The target was ribosomal protein S18-alanine N-acetyltransferase from Bauldia, possibly a single domain of it.

Target sequence: MRSFSIGDATLSDVDGLIRLEEASFRTDRISRQSFRRLVRSPSAICRIARAGDAIAGYAVVLTRAGTTAARLYSIAVDRAWQGVGLAATLIADAERTARRRGMTRLRLEVREDNAVAIRLYEKLGFRQTGRRAGYYADNANAIRYEKRLPGRRPPRSAGGPRRPKQPAG

Starting minibinder: MREFVLEDEDGRELRIPEDTPLTLIDEDGREQPFDNVYQLLRYLAWDDDDLDDDDRWFDLDVRGRRFRARVRRA

In silico complex, binder last:
Amino acid sequence: MRSFSIGDATLSDVDGLIRLEEASFRTDRISRQSFRRLVRSPSAICRIARAGDAIAGYAVVLTRAGTTAARLYSIAVDRAWQGVGLAATLIADAERTARRRGMTRLRLEVREDNAVAIRLYEKLGFRQTGRRAGYYADNANAIRYEKRLPGRRPPRSAGGPRRPKQPAG
Amino acid sequence: MREFVLEDEDGRELRIPEDTPLTLIDEDGREQPFDNVYQLLRYLAWDDDDLDDDDRWFDLDVRGRRFRARVRRA
């Protein structure tokens, strides 16, 4: 079984990100200049899944100061790594990263004809919040999804079930 | 071809085709170019309900002209 690790993208990854982008999308591709900007941007979180020297996938999350909603802007998984849970792993990583930045929600758009991605997002707990006609450059429609990200939990009370109510005296 | 409207703060409107290249200029003056309006809108989270009206205004360069504008479908 092949393994991967997830970490922050750097400028040295941009060539590989472009190759994956071009292999993954027919339209609405992130350009080289845009990837270079995103990798260095304090308001973007660019995560990359590596398998050895190869890039198995990436995710880009956008944040803005003064807001509580992060946006999964783009995600792609190399075909050789599809079907083994990498997309779900990248999304979970995006959720954790957004939470660490203080975000309380994660939003995304997905092509309405992308049944595989839609099923994945719904399985992962995203809820549909809207639909946008003609959202993509090729006039394809999008479905909007959102998932609430729980804040930090206080530690659970030590050890056990709640004590029973005291008997009425 | 579909068009979008850039509306400035005075209510003046510029209609642009959907494939118009445009550049977003951030608060530090950094430029982020886009090949078409859809790329910009996807980047901006155009209809994020949590943003104030002031957060929906963007500094854009279109055809060499700078605008502070909102973007909507024509």

All structures here were computed rather than measured, so every effect on binding is a prediction.

The first trial made the mutation D35Q, at a binder loop aspartate with no steady target contact. Predicted engagement of the target intensified greatly, and the variant became the working design. Gln35 hydrogen-bonded to the backbone of target Asp28, and in a shifted pose binder Asn36 and Gln39 also bonded to that residue. Removing a negative charge probably eased the approach to this acidic spot.

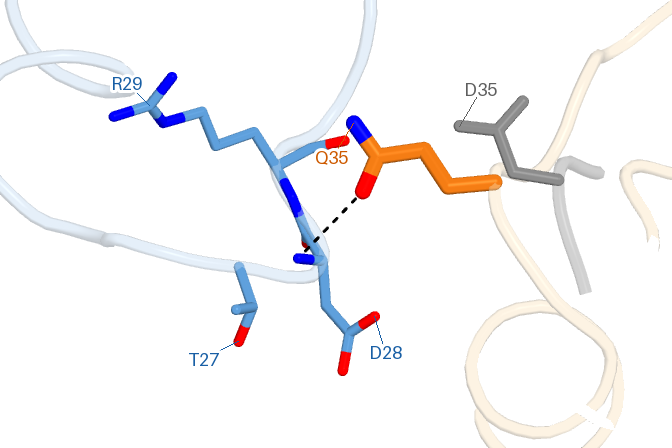
D35Q near target Thr27, Asp28 and Arg29, with the old side chain gray, the new one orange and target residues blue. The close-ups each come from a single predicted structure, whose polar contacts are dashed; a bond that most other predictions lack is treated as absent in the text.

Trial 2 combined E18R/Y38S/R42E. Binder Glu18 only grazed target Ala137, but in the first helix Tyr38 lay against target Tyr136 and Ala137. Binder Arg42 touched target Tyr135 and Tyr136 and formed a salt bridge with Asp28. For this variant, the predicted affinity declined sharply. No reliable pose emerged. Losing a ring and placing an acid beside target Asp28 were both plausible causes.

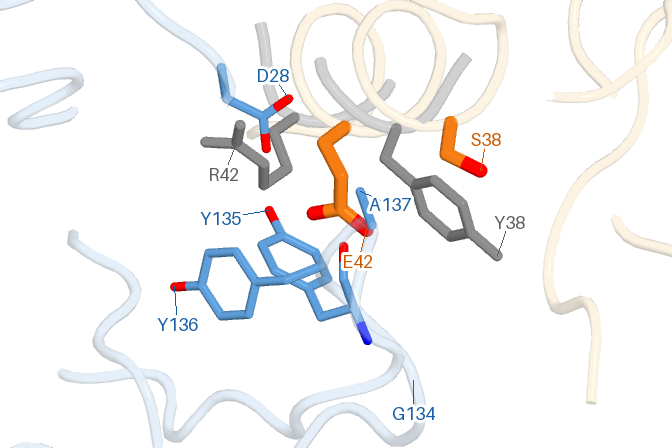
R42E and Y38S, laid onto the earlier pose, near target Asp28 and Gly134 to Ala137.

Trial 3 tested Q32F, at a binder strand residue resting on target Ser34 and Arg37. The mutant was expected to bind less avidly than the working design. Phe32 kept only the Arg37 contact, the pose shifted, and salt bridges from binder Asp26 to target Arg37 and binder Arg42 to target Asp28 disappeared. A rigid ring apparently suited this polar surface poorly.

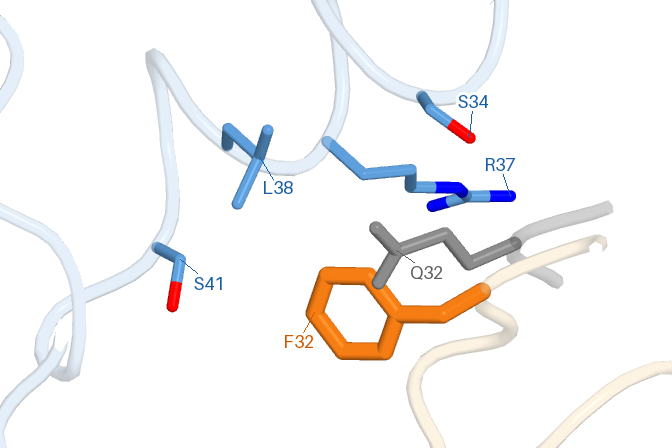
Q32F near target Ser34, Arg37, Leu38 and Ser41.

Trial 4 introduced R2K/E31I/Q35I. Binder Arg2 hydrogen-bonded to target Asn139, the backbone of binder Glu31 to target Gln33, and binder Gln35 to the backbone of target Asp28. The model suggested that the mutations left affinity far lower than before. The binder could not be placed with confidence. Isoleucine cannot reproduce glutamine's side-chain hydrogen bond, although the other mutations may also have contributed.

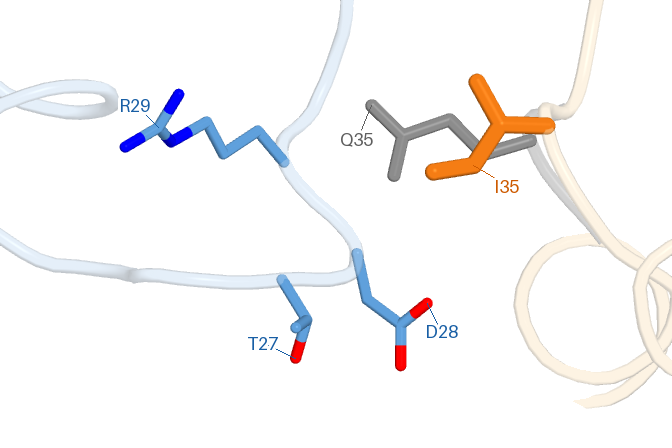
Q35I, laid onto the earlier pose, near target Thr27, Asp28 and Arg29.

Trial 5 paired Y38T/R73K. Binder Tyr38 covered target Tyr136 and Ala137, while binder Arg73, on a strand, bonded to the backbone of target Gly134. The pair was predicted to be highly detrimental to binding, and it yielded no dependable pose. As in trial 2, a small side chain had replaced Tyr38, hinting that bulk mattered there, but neither trial isolated that change.

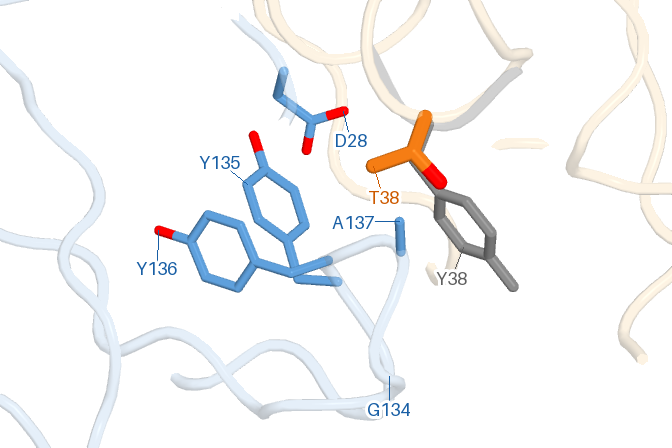
Y38T, laid onto the earlier pose, near target Asp28 and Gly134 to Ala137.

Trial 6 made E31K/D47L. Binder Glu31 bonded through its backbone to target Gln33, and binder Asp47, in a loop, formed salt bridges with target Arg132 and Arg144. The mutations made predicted binding weaker. Lys31 hardly reached the target, and Leu47 made just a backbone hydrogen bond to target Arg64. New contacts from binder Trp46 to target Thr63 and Arg64 seemingly could not offset losses that included the charge pairing.

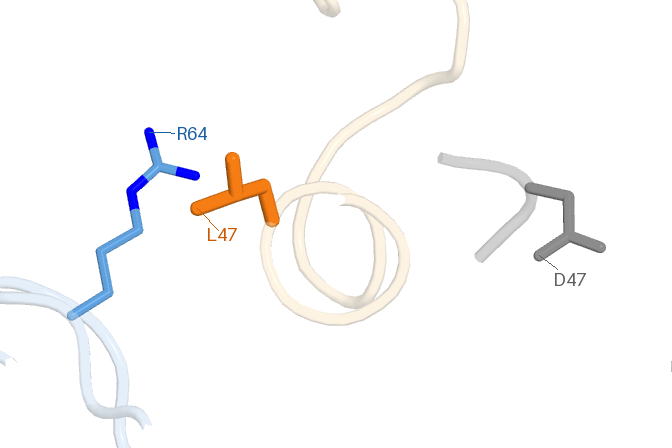
D47L near target Arg64, with the old binder laid onto the new pose.

Trial 7 tested Q32K/Y38W/A45E. Binder Gln32 touched target Ser34 and Arg37, binder Tyr38 touched target Tyr136 and Ala137, and binder Ala45, in a loop, touched target Arg71. Predicted engagement persisted essentially unchanged, so the working design was kept. In a different pose, Lys32 lost steady contact, Trp38 lay on target Arg132 and Tyr135, and Glu45 paired with target Arg37 and rested on Tyr73. Gains and losses may have cancelled.

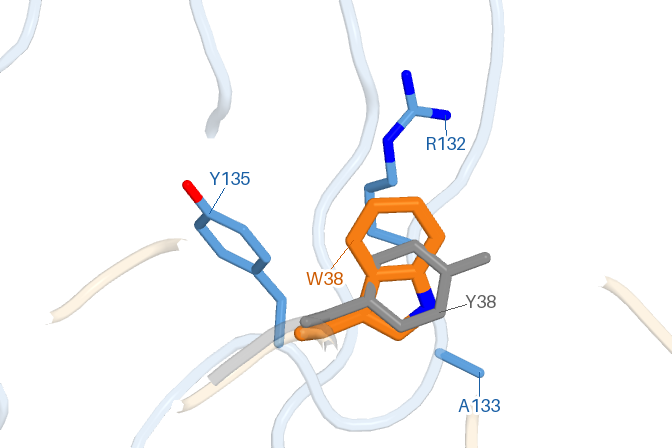
Y38W near target Arg132, Ala133 and Tyr135, with the old binder laid onto the new pose.

Trial 8 brought together R2Y/Q39H/A45I. Binder Arg2 bonded to target Asn139, binder Gln39 in the first helix bonded to the backbone of target Asp28 and Arg29, and binder Ala45 sat against target Arg71. For this variant, the computed affinity fell steeply. There was no trustworthy pose to interpret. Histidine may have missed glutamine's backbone partners, or the bulkier residues at binder positions 2 and 45 may have fitted badly.

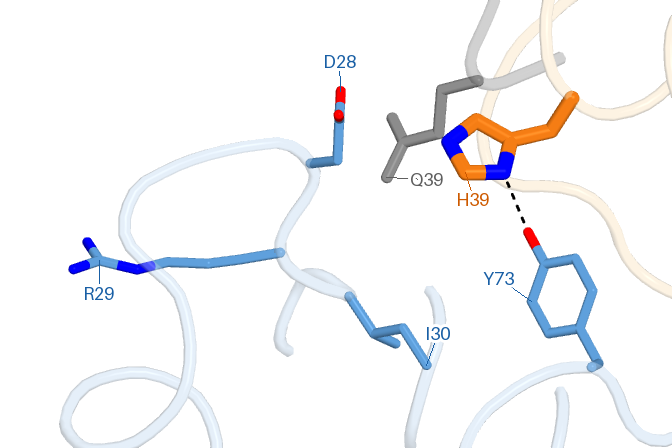
Q39H near target Asp28, Arg29, Ile30 and Tyr73.

Trial 9 introduced R30E/Y43W/A45N. Binder Arg30, on a strand, lay against target Arg37 and close to the like-charged Arg40. Binder Tyr43, in the first helix, rested on target Leu62 and Tyr73, and binder Ala45 on target Arg71. The mutant was expected to bind far more avidly, and it became the working design.

The pose shifted. Glu30 formed a salt bridge with target Arg37, and Trp43 spread across target Ser34, Arg37, Leu38 and Tyr73. Asn45 hydrogen-bonded to the backbone of target Leu62 and Ala69, and to Arg64 and Arg107. Repulsion turned into attraction, a broader ring and an added amide could each have helped, and their shares could not be separated.

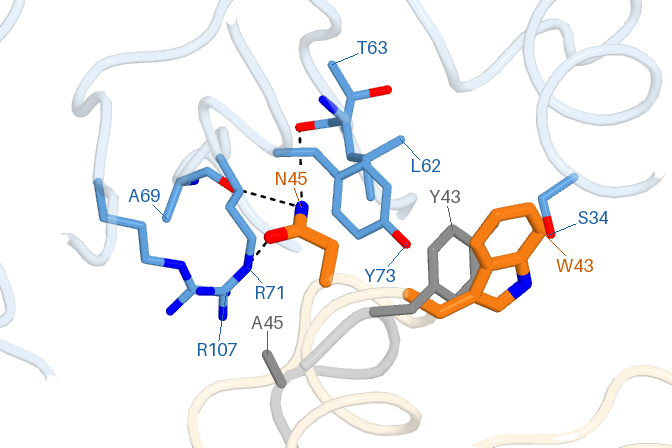
Y43W and A45N among target Ser34, Leu62, Thr63, Ala69, Arg71, Tyr73 and Arg107.

Trial 10 made E31N/N45D/D48Q. Binder Glu31 had its backbone bond to target Gln33, and binder Asn45 held the network just described. Binder Asp48, in the second helix, formed salt bridges with target Arg132 and Arg144. The model suggested that the mutations left affinity much lower. In a shifted pose, Asn31 and Gln48 made little or no contact. Asp45 paired with target Arg64, Arg71 and Arg107 but lost the bonds to the target backbone, probably because a carboxylate, unlike an amide, cannot donate hydrogen bonds. That loss and the missing charge at binder position 48 were both suspects.

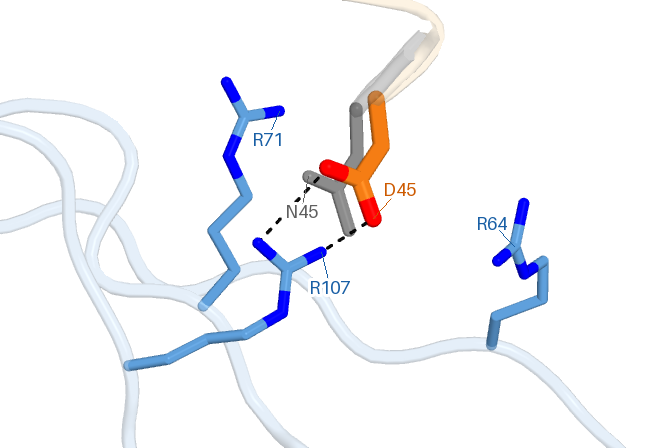
N45D near target Arg64, Arg71 and Arg107, with the old binder laid onto the new pose.

Trial 11 tested D61E, at a binder strand position without steady target contact. The mutation was predicted to be about neutral for binding and was not kept. Glu61 found no partner either, so lengthening the acid presumably changed little at the interface.

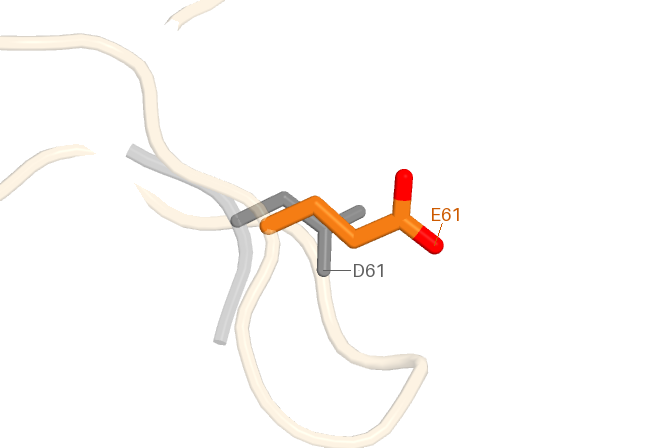
D61E, with no target residue close enough to be drawn.

Trial 12 paired E30K/Q35E. Binder Glu30 formed a salt bridge with target Arg37, while binder Gln35 now rested on target Ala137. The mutations made computed binding weaker. Lys30 only brushed target Gln33 and Arg37, whereas Glu35 kept its contact. The broken salt bridge offered a likely explanation, but the pair also restored a negative charge at binder position 35, where removing one had helped in trial 1.

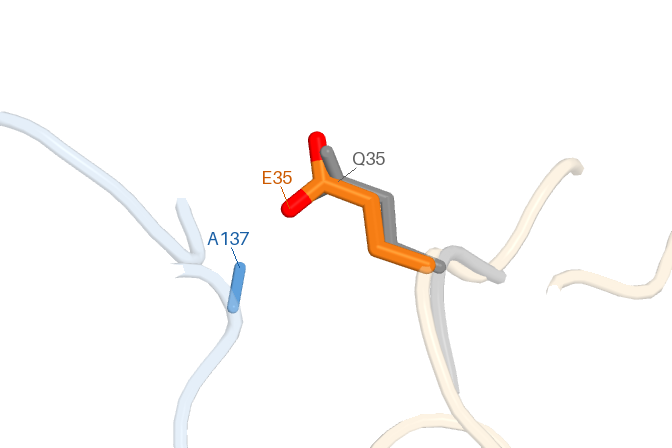
Q35E beside target Ala137.

Trial 13 combined D50E/D54N. Binder Asp50, in the second helix, had no steady contact, and binder Asp54, in a loop, formed a salt bridge with target Arg64. Predicted engagement intensified, and this variant became the working design. Glu50 paired with target Arg64 and Arg107, while Asn54 let go of the target. Binder Asn45 and Asp47 also gained bonds to target Arg71. Glutamate's extra reach probably served this arginine cluster better, though neither mutation was tested alone.

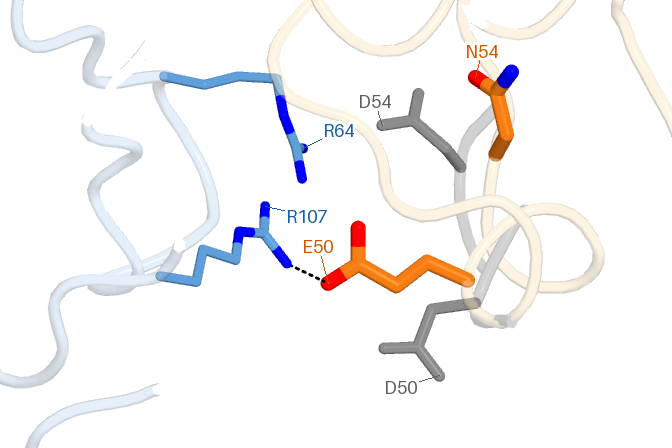
D50E and D54N near target Arg64 and Arg107.

Trial 14 introduced Y38L/D48E. Binder Tyr38 now lay on target Tyr135, and binder Asp48 rested against target Arg132 and paired with both it and Arg144. For this variant, the predicted affinity declined. Leu38 still touched target Tyr135 and Glu48 kept the salt bridges, but binder Gln39 lost its bond to target Asp28, and binder Asp49 its pairing with target Arg132. Leucine may have been an incomplete substitute for an aromatic ring.

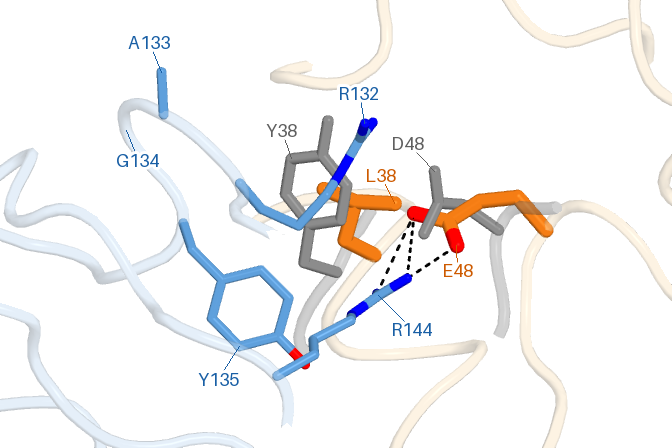
D48E and Y38L near target Arg132 to Tyr135 and Arg144.

Trial 15 made N36M/D47Q. Binder Asn36, in a loop, bonded to the backbone of target Tyr135. Binder Asp47 formed salt bridges with target Arg71, Arg107 and Arg144, despite lying near Glu109. The mutant was expected to bind much less avidly than the working design. Met36 merely skimmed target Tyr136, and Gln47 touched target Arg107 and Arg144 without charge pairing. Either loss could have mattered, although the result echoed trial 6, which also removed this aspartate.

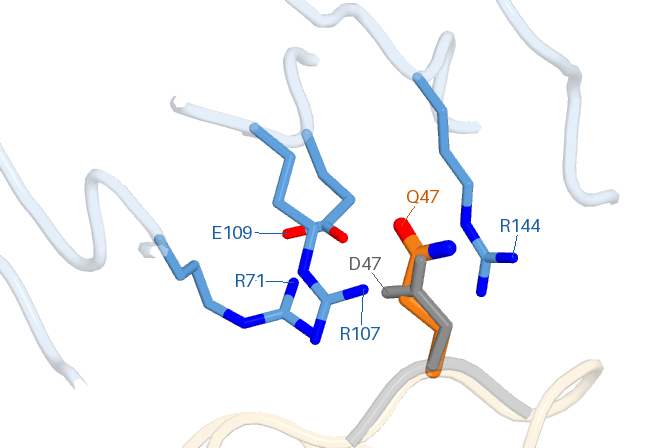
D47Q among target Arg71, Arg107, Glu109 and Arg144.

Trial 16 tested R65E, on a binder strand residue that made no lasting target contact. The model suggested that affinity stayed about where it was, and the working design was retained. Glu65 also remained off the interface, though binder Arg42 gained a hydrogen bond to target Tyr135. Added negative charge apparently achieved little without a nearby partner.

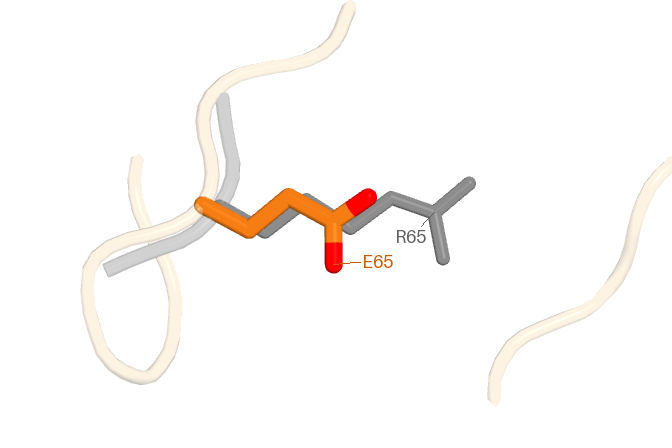
R65E, with no target residue near enough to be shown.

Trial 17 tested D48E alone, at the binder aspartate paired with target Arg132 and Arg144. The mutation was predicted to be roughly neutral and was not kept. Glu48 preserved those salt bridges while neighboring contacts rearranged, so either acid seemed adequate. This pointed to Y38L, alone or in combination, as the cause of the decline in trial 14.

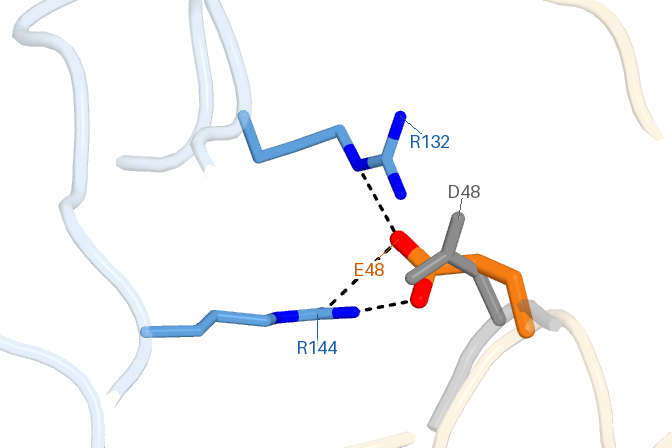
D48E near target Arg132 and Arg144.

The best design overall came from trial 13 and carried R30E/D35Q/Y43W/A45N/D50E/D54N. It was predicted to bind far better than the starting design, with a confidently modeled interface.

Final sequence: MREFVLEDEDGRELRIPEDTPLTLIDEDGEEQPFQNVYQLLRWLNWDDDELDDNDRWFDLDVRGRRFRARVRRA

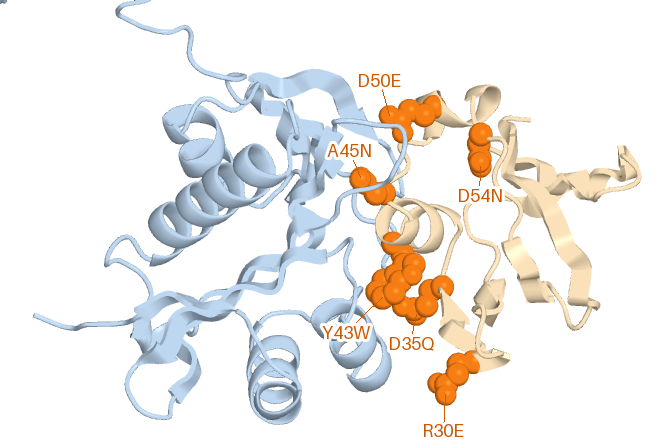
The final complex, with the target pale blue, the binder pale orange and side chains that differ from the start as orange spheres.

The predictions favored acids placed within reach of the target's arginines. Binder Asp47, Asp48, Asp49 and Glu50 faced the cluster of target Arg64, Arg71, Arg107, Arg132 and Arg144, with glutamate equally acceptable at binder position 48. Binder Asp26 and Glu30 met target Arg37. Amides were favored at binder positions 32, 35, 36, 39 and 45, most of them hydrogen-bonding to the target, with Asn36 and Asn45 reaching its backbone. Large aromatics suited binder position 38, against target Tyr135, and position 43, against target Leu38 and Tyr73, while binder Arg42 lay on both tyrosines.

The predictions argued against phenylalanine at binder position 32 and aspartate at 35. With less certainty, since the mutations came in groups, they also disfavored shrinking binder Tyr38, neutralizing Asp47 or Asp48, putting a positive charge at position 30, and giving up the amides at 36, 39 or 45. The mutations at binder positions 61 and 65, away from the interface, brought no predicted benefit.